Student: A tryptophan stands out in this site, in a loop just ahead of a cysteine. The target is a thioredoxin family protein: MSRTNVSQYFGKGLSPEQFMEGMEKNKEAFRSGYDQFVWSSEEDREFFESLNHRDDLRVLILAADWCGDVVRNVPVVFRALENSGIPTEVLILENHQALMDDFLTMGGRAVPIVIFADTGGHVLGHWGPRPAHVQQIMIEFKRENPDREADDYQEKIAVARKEMAEKYGEGTEVHPVIVQELRELISGF

The starting design is a 64-residue minibinder: VKSYRFKIDDELVAEIEFDEEDPIGITFEIVVENKDKPTEEAKEKMDEALEIFLKFLDEIEKSQ

Structure prediction before any mutation:
């Protein structure tokens, strides 16, 4: 098991409110997702609220305000965790590239990465950058298109991105999926 | 969706995906030659690529 420890980052980040207030890009779109979130399941809401009965979890989120996946996913993470009692901090990617490199996605840097740790900083798991059903499209695209120099690569990746946007759905359709993935991850801690 | 490629050297290409016309913003990824575990030299190049990208993004914002 990884011996990754993130305790050096505790207290170094922004609160969710500080992140949202400080956004220069996509601020309105992010806030809209945050405001439109509603619990689709009472059982899910109760699960996250029950986390107040423990005090052993910390969350660090690698994010950047210019990233569309941050805008699509992080509002849900904020809302799911806001009544959980779990201290949650945002670490701006530009300031924490060494930490980013401990959480690569297929060898690359992608955000958001939601890192769960215990109070001693030992990493328990992470979520991101996208829900599994959306990320599968990029996985399959990269498998089928390994040559970035192919003349039709840019055309094909644009199609894959449109498919990813369709899998995110309209409005808040993806919110319950993100909540369930977070719940499943946390349930194993 | 527009992809921007920043060639760092002969073996390393940072590719950053950006859509100026999508109000949701940019999907972001810096990828080094489809390697699952980049070398320390590749990580340094990823730092450089991110710096170039941030400057490019600032230039696009100014042109609005």
């Amino acid at each position: 098991m990884s011996r990754t420890n993130v305790s050096q980052y505790f207290g170094k980040g922004l609160s969710p409110e500080q992140f949202m207030e400080g956004m220069e890009k996509n601020k309105e779109a992010f806030r809209s997702g945050y405001d439109q979130f509603v619990w689709s399941s009472e059982e899910d809401r109760e699960f996250f609220e029950s986390l107040n009965h423990r005090d052993d979890l910390r969350v660090l989120i690698l994010a950047a305000d210019w990233c569309g996946d941050v805008v699509r996913n992080v509002p849900v993470v904020f809302r799911a965790l806001e009544n959980s009692g779990i201290p949650t901090e945002v670490l701006i990617l530009e300031n924490h590239q060494a930490l980013m490199d401990d959480f690569l996605t297929m060898g690359g840097r992608a955000v958001p990465i939601v890192i769960f740790a215990d109070t001693g900083g030992h990493v328990l798991g992470h979520w991101g950058p996208r829900p599994a059903h959306v990320q599968q499209i990029m996985i399959e695209f990269k498998r089928e298109n390994p040559d970035r120099e192919a003349d039709d690569y840019q055309e094909k990746i644009a199609v894959a991105r449109k498919e990813m946007a369709e899998k995110y759905g309209e409005g808040t359709e993806v919110h319950p999926v993100i909540v369930q993935e977070l719940r499943e991850l946390i349930s194993g801690f | 969706v527009k992809s921007y490629r920043f060639k760092i050297d002969d073996e390393l290409v940072a590719e950053i995906e950006f859509d100026e016309e999508d109000p949701i913003g940019i999907t972001f990824e810096i990828v080094v030659e489809n390697k699952d575990k980049p070398t320390e030299e590749a990580k340094e190049k990823m730092d450089e690529a991110l710096e170039i990208f941030l400057k490019f993004l600032d230039e696009i914002e100014k042109s609005q």

How do they meet?

Tutor: The structures here are computer models, and the binding outcomes drawn from them are predictions, not measurements. That tryptophan is the target's Trp66, and the binder's first helix lies against it. The binder's third strand pairs with the backbone of target Arg109, while its first two strands face target Arg148, Gln154 and Arg161. Each step is compared with the template, the best design so far.

Student: What happens with threonine in place of Asp36 and phenylalanine in place of Leu54?

Tutor: Predicted binding is reduced, so the starting design stays the template. Loop residue Asp36 only grazes target Gly107, while Leu54, in the helix, rests on target Trp66 and Glu94. The variant cannot be placed on the target with confidence, so its contacts are unknown and neither substitution can be singled out.

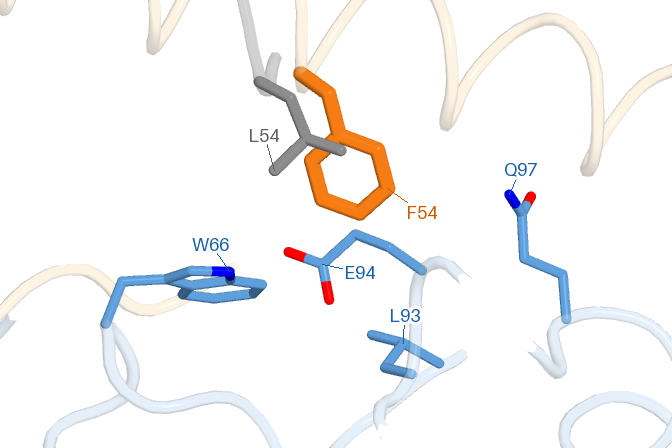
Phenylalanine in place of Leu54 near target Trp66 and Glu94, with the old side chain gray, the new one orange and target residues blue. The close-ups each come from a single predicted structure, whose polar contacts are dashed; the text goes by what most predictions agree on, which may be fewer bonds.

Student: And alanine in place of Met46?

Tutor: That is predicted to stabilize the complex, and it joins the template. Both side chains pack from the helix against target Arg109, and with alanine, the binder's Val32 reaches that arginine too. Perhaps the smaller residue lets Arg109 settle between helix and strand.

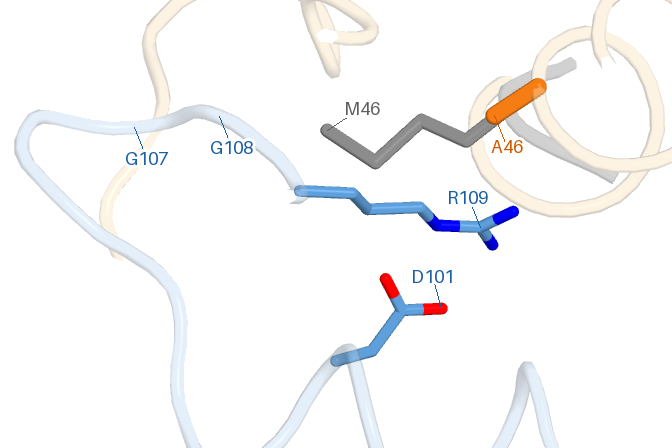
Alanine in place of Met46, with target Arg109, Gly108 and Asp101.

Student: What about threonine in place of Lys7?

Tutor: Predicted binding is essentially unchanged, and the template keeps lysine. This first-strand residue only brushes target Glu149, and threonine makes no lasting contact, so there seems little to lose.

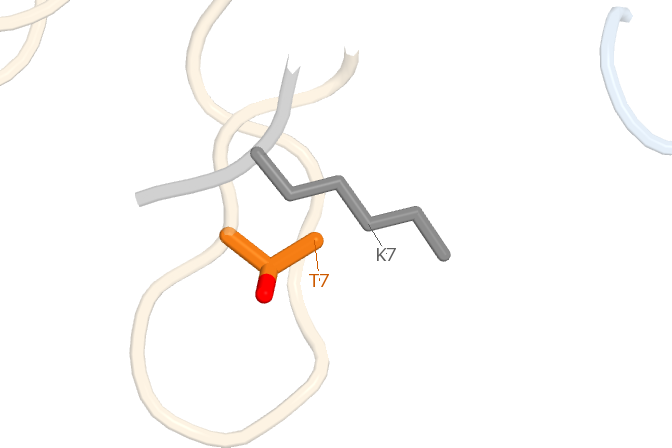
Threonine in place of Lys7, with the old binder laid onto the new pose and no target residue close enough to draw.

Student: How does tyrosine in place of Val32 fare?

Tutor: It is expected to help, and is carried forward. Valine, on the third strand, touches target Arg109 and makes a backbone hydrogen bond with Gly107. Tyrosine keeps that bond, packs against target Asp101 and Leu104, and hydrogen-bonds to Asp101 and Arg109. The ring probably covers surface that valine is too short to reach.

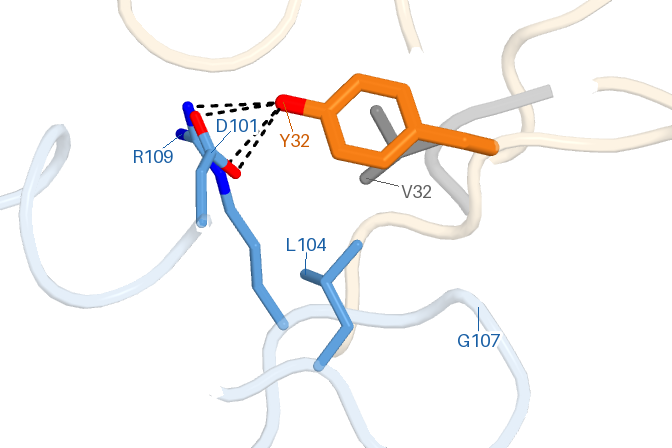
Tyrosine in place of Val32, with target Asp101, Leu104, Gly107 and Arg109.

Student: Suppose we have glycine in place of Ala46?

Tutor: The design is predicted to bind far worse, so alanine stays. Its packing against target Arg109 gives way to a backbone hydrogen bond, and binder Glu29 loses its salt bridge to target Arg130. Glycine has no side chain and tends to loosen helices. Together with the methionine result, this suggests the position needs a small side chain that supports the helix.

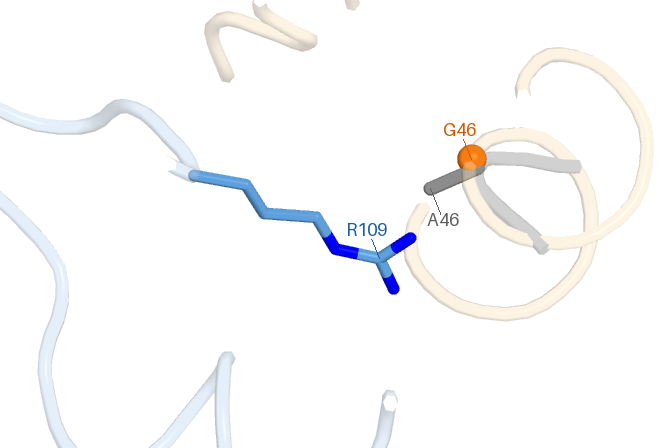
Glycine in place of Ala46, beside target Arg109.

Student: What does arginine in place of Glu29 do?

Tutor: It is predicted to destabilize the complex, and is dropped. The glutamate, on the third strand, sits near the target's like-charged Asp69, but packs on Ala110 and forms salt bridges with Arg130 and Arg161. Arginine trades these for a hydrogen bond to the backbone of target Thr105 and brings positive charge close to Arg161. Attraction has probably turned into repulsion.

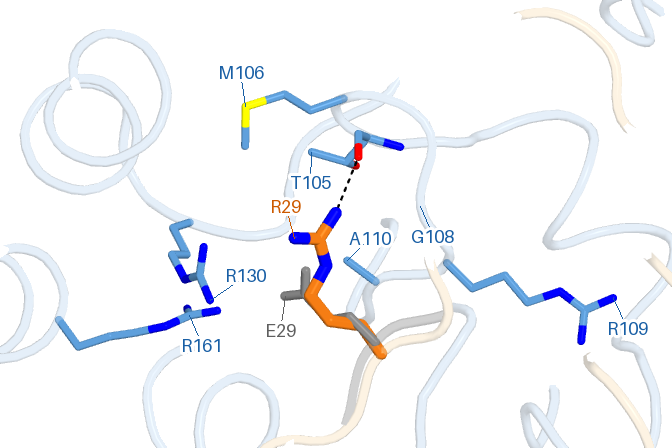
Arginine in place of Glu29, with target Thr105, Ala110, Arg130 and Arg161.

Student: And tyrosine in place of Lys43?

Tutor: That is expected to hurt badly, so lysine remains. Either residue packs from the helix against target Asp101. Elsewhere, binder Glu15 loses its salt bridge to target Lys142, and binder Val31 leaves target Gly108. A flexible, positive side chain may suit the acidic neighbor better than a rigid ring, but the contacts do not fully explain so large a drop.

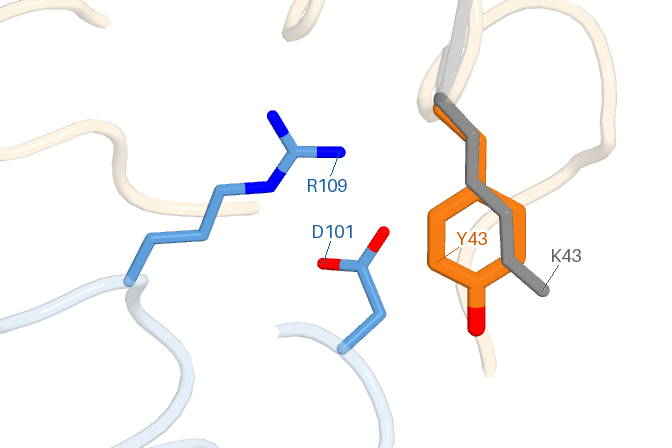
Tyrosine in place of Lys43, with target Asp101 and Arg109.

Student: What comes of glutamine in place of Arg5?

Tutor: Predicted binding is improved, and glutamine enters the template. The arginine, on the first strand, makes a salt bridge with target Glu149 but also lies against the positive Arg148. Glutamine gives up the bridge, hydrogen-bonds to Arg148, and still packs on target Tyr153 and Gln154. The binder's Glu15 gains a salt bridge to Arg148, and its Val13 packs there too. Removing a positive charge plausibly makes that arginine easier to approach.

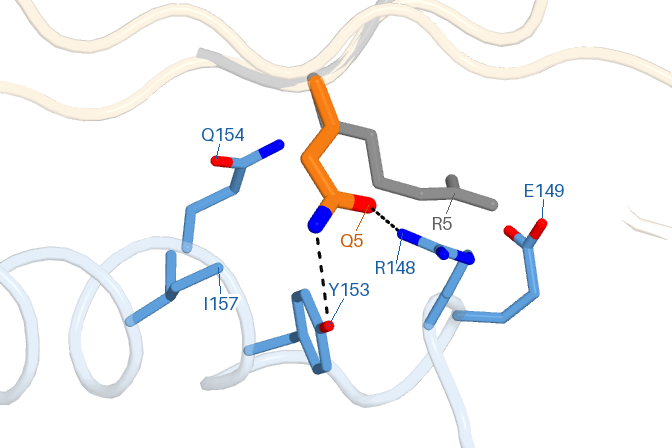
Glutamine in place of Arg5, with target Arg148, Glu149, Tyr153 and Gln154.

Student: How about tryptophan in place of Ile26?

Tutor: The complex is predicted to be about as stable as before, so isoleucine stays. This loop position binds target Gly68 backbone to backbone, which either residue can do. Tryptophan adds a backbone bond to target Trp66, but binder Leu50 loses contact with that residue, so gain and loss may cancel.

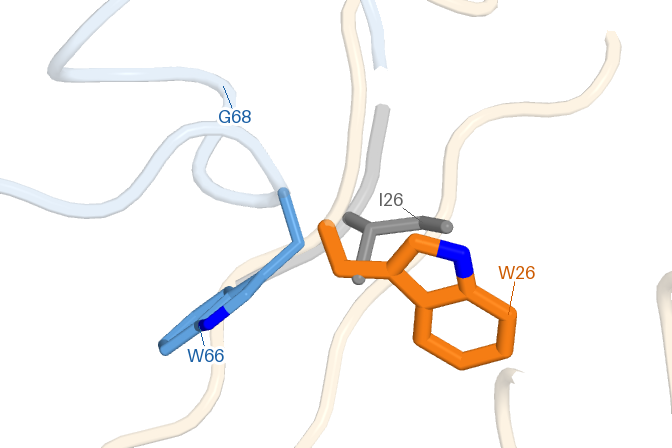
Tryptophan in place of Ile26, with target Trp66 and Gly68.

Student: What if the helix has tyrosine in place of Leu50?

Tutor: It is predicted to bind worse, and the template keeps leucine. Leucine nestles among target Trp66, Leu93, Glu94 and Gln97. Tyrosine holds on to Trp66 and Leu93 but exchanges Glu94 and Gln97 for Arg109. The long, flat ring seems a poorer fit for this spot than a compact, branched chain.

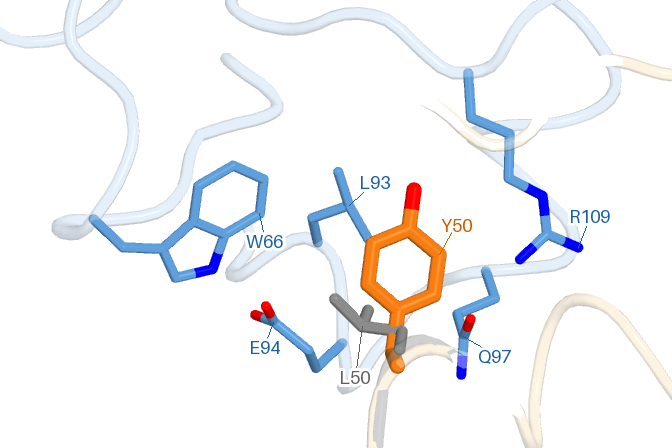
Tyrosine in place of Leu50, with target Trp66, Leu93, Glu94, Gln97 and Arg109.

Student: And valine in place of Ile24, together with phenylalanine in place of Leu54?

Tutor: Predicted binding is sharply reduced, and neither is kept. In the loop, valine retains isoleucine's contacts with target Val71 and Arg72 but loses Asn26. Phenylalanine touches target Trp66 and Glu94 as leucine does, yet binder Leu50 comes away from Trp66, which may reflect crowding. Both designs containing Phe54 fare worse, but each carries another substitution, so it remains only a suspect.

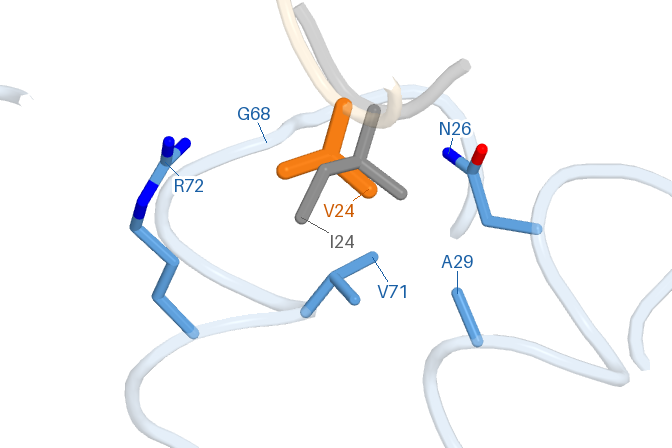
Valine in place of Ile24, with target Asn26, Val71 and Arg72.

Student: What about tryptophan in place of Gln5, along with valine in place of Ile30?

Tutor: The pair is predicted to stabilize the complex, and both pass into the template. Glutamine hydrogen-bonds to target Arg148 and contacts Tyr153 and Gln154. Tryptophan lies against Arg148, Glu149 and Tyr153 and bonds to the Arg148 backbone, offering a broad surface while staying uncharged. On the third strand, valine keeps isoleucine's backbone pairing with target Arg109. The visible change is mostly at position 5, but the credit cannot be divided.

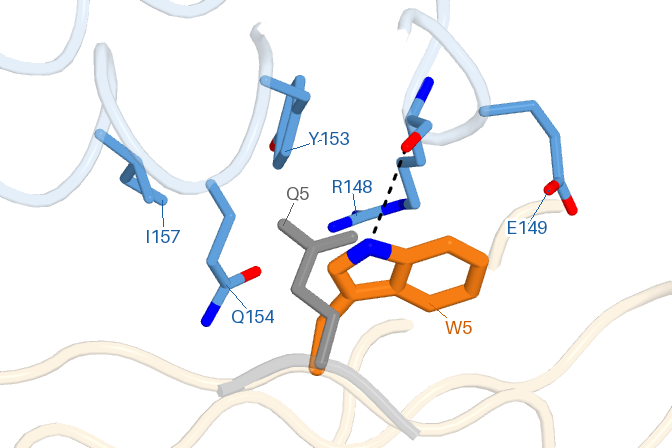
Tryptophan in place of Gln5, with target Arg148, Glu149, Tyr153 and Gln154.

Student: Does phenylalanine in place of Tyr4 matter?

Tutor: It is expected to make no real difference, so tyrosine stays. Either residue on this first strand scarcely reaches target Gln154, and the hydroxyl has no apparent job at the interface.

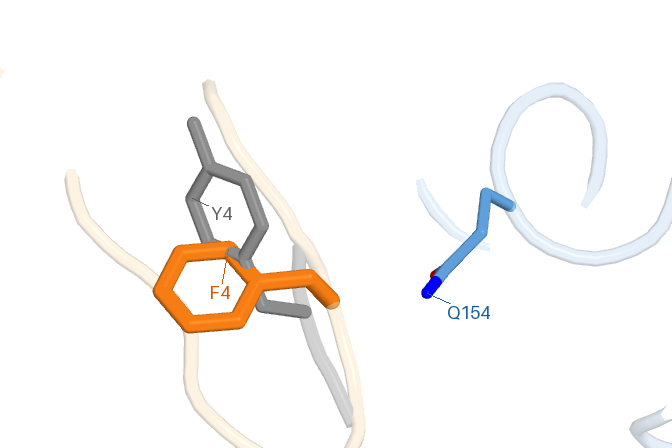
Phenylalanine in place of Tyr4, near target Gln154.

Student: And isoleucine in place of Leu12 with tyrosine in place of Glu17?

Tutor: Predicted binding stays about level, and the template stands. Both positions are on the second strand, where residue 12 makes no persistent target contact in either form. Tyrosine keeps glutamate's packing on target Arg161 but loses the salt bridge. New contacts from binder Val1 and Ser3 to the same target helix may compensate.

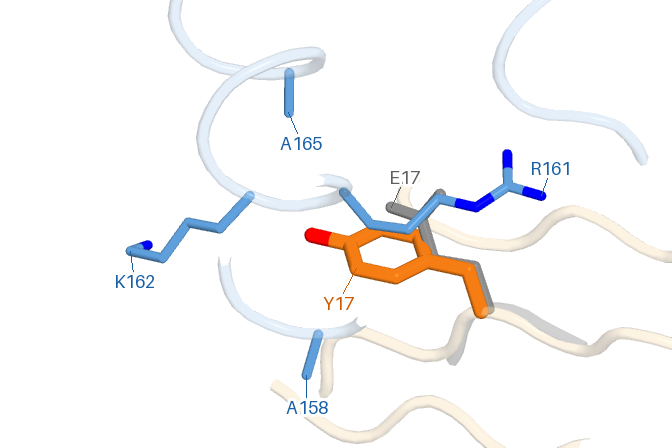
Tyrosine in place of Glu17, with target Ala158, Arg161 and Lys162.

Student: How does phenylalanine in place of Ser3 turn out?

Tutor: It is predicted to bind about equally well, and is not adopted. Serine's backbone, on the first strand, hydrogen-bonds to target Gln154. Phenylalanine packs on target Ile157 instead, while binder Trp5 loses its bond to the Arg148 backbone. It looks like an even trade.

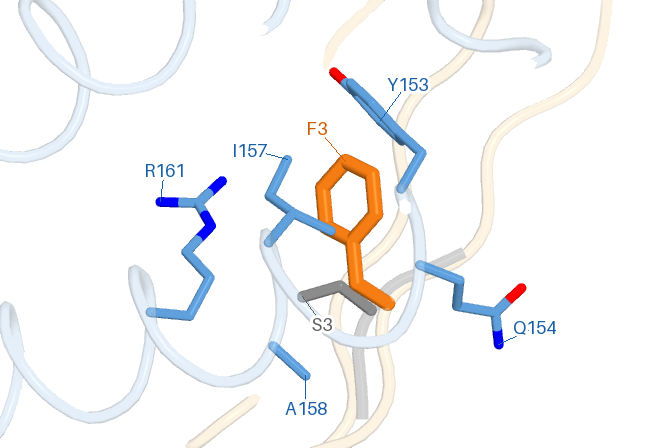
Phenylalanine in place of Ser3, with target Gln154 and Ile157.

Student: What happens with phenylalanine in place of Tyr32?

Tutor: Predicted binding is much the same, so tyrosine remains. The hydrogen bonds to target Asp101 and Arg109 disappear, but the ring packs on both and on Leu104, and the backbone bond to Gly107 survives. That suggests the earlier gain over valine comes mainly from the ring, with little owed to the hydroxyl.

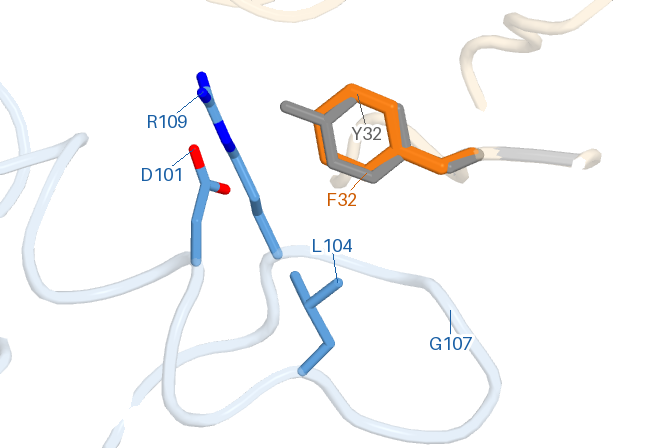
Phenylalanine in place of Tyr32, with target Asp101, Leu104, Gly107 and Arg109.

Student: And tryptophan in place of Val13?

Tutor: It is expected neither to help nor to hurt, and valine stays. From the second strand, valine touches target Arg148, and tryptophan extends to Glu149 as well. Binder Trp5, however, loses Glu149 and its bond to the Arg148 backbone, so the two rings may be competing for one surface.

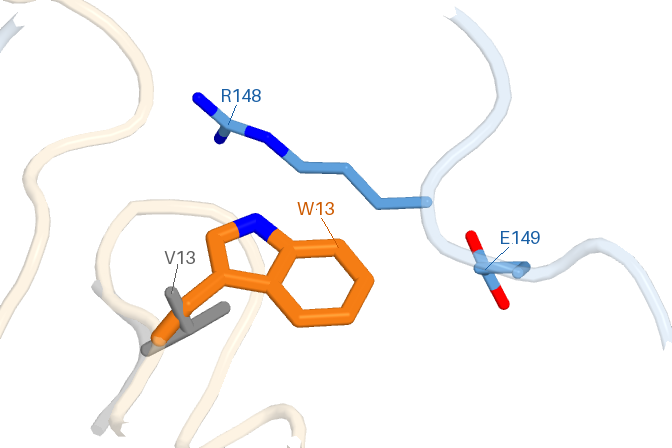
Tryptophan in place of Val13, with target Arg148 and Glu149.

Student: Which design comes out best overall?

Tutor: The template carrying Trp5, Val30, Tyr32 and Ala46. It is predicted to bind far better than the start, and its interface is modeled with confidence: VKSYWFKIDDELVAEIEFDEEDPIGITFEVVYENKDKPTEEAKEKADEALEIFLKFLDEIEKSQ

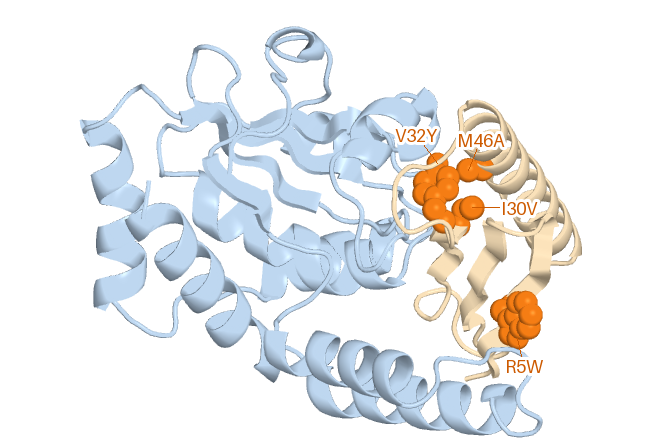
The whole final complex, with the target pale blue, the binder pale orange and the side chains that differ from the start as orange spheres.

Student: So what does this target want from a binder?

Tutor: The predictions favor a hydrophobic surface against target Trp66, supplied by binder Phe28, Leu50, Phe53, Leu54 and Leu57, with leucine preferred to tyrosine at 50. Around target Arg109, they favor backbone pairing from binder positions 30 and 32, an aromatic ring at 32 and alanine at 46, while binder Asp47 provides a salt bridge. Beside target Arg148 and Tyr153, they favor an uncharged residue at binder position 5, with tryptophan, accompanied by Val30, doing best. Acidic binder residues meet the target's positive charges, as Glu15 does at Lys142 and Arg148, and Asp58 and Glu61 do at Lys25.

The predictions argue against glycine at binder position 46, arginine in place of Glu29, tyrosine in place of Lys43 and, less certainly, phenylalanine at 54. Extra bulk at 3, 13 or 26 brings no predicted gain, apparently because it displaces contacts the binder already has.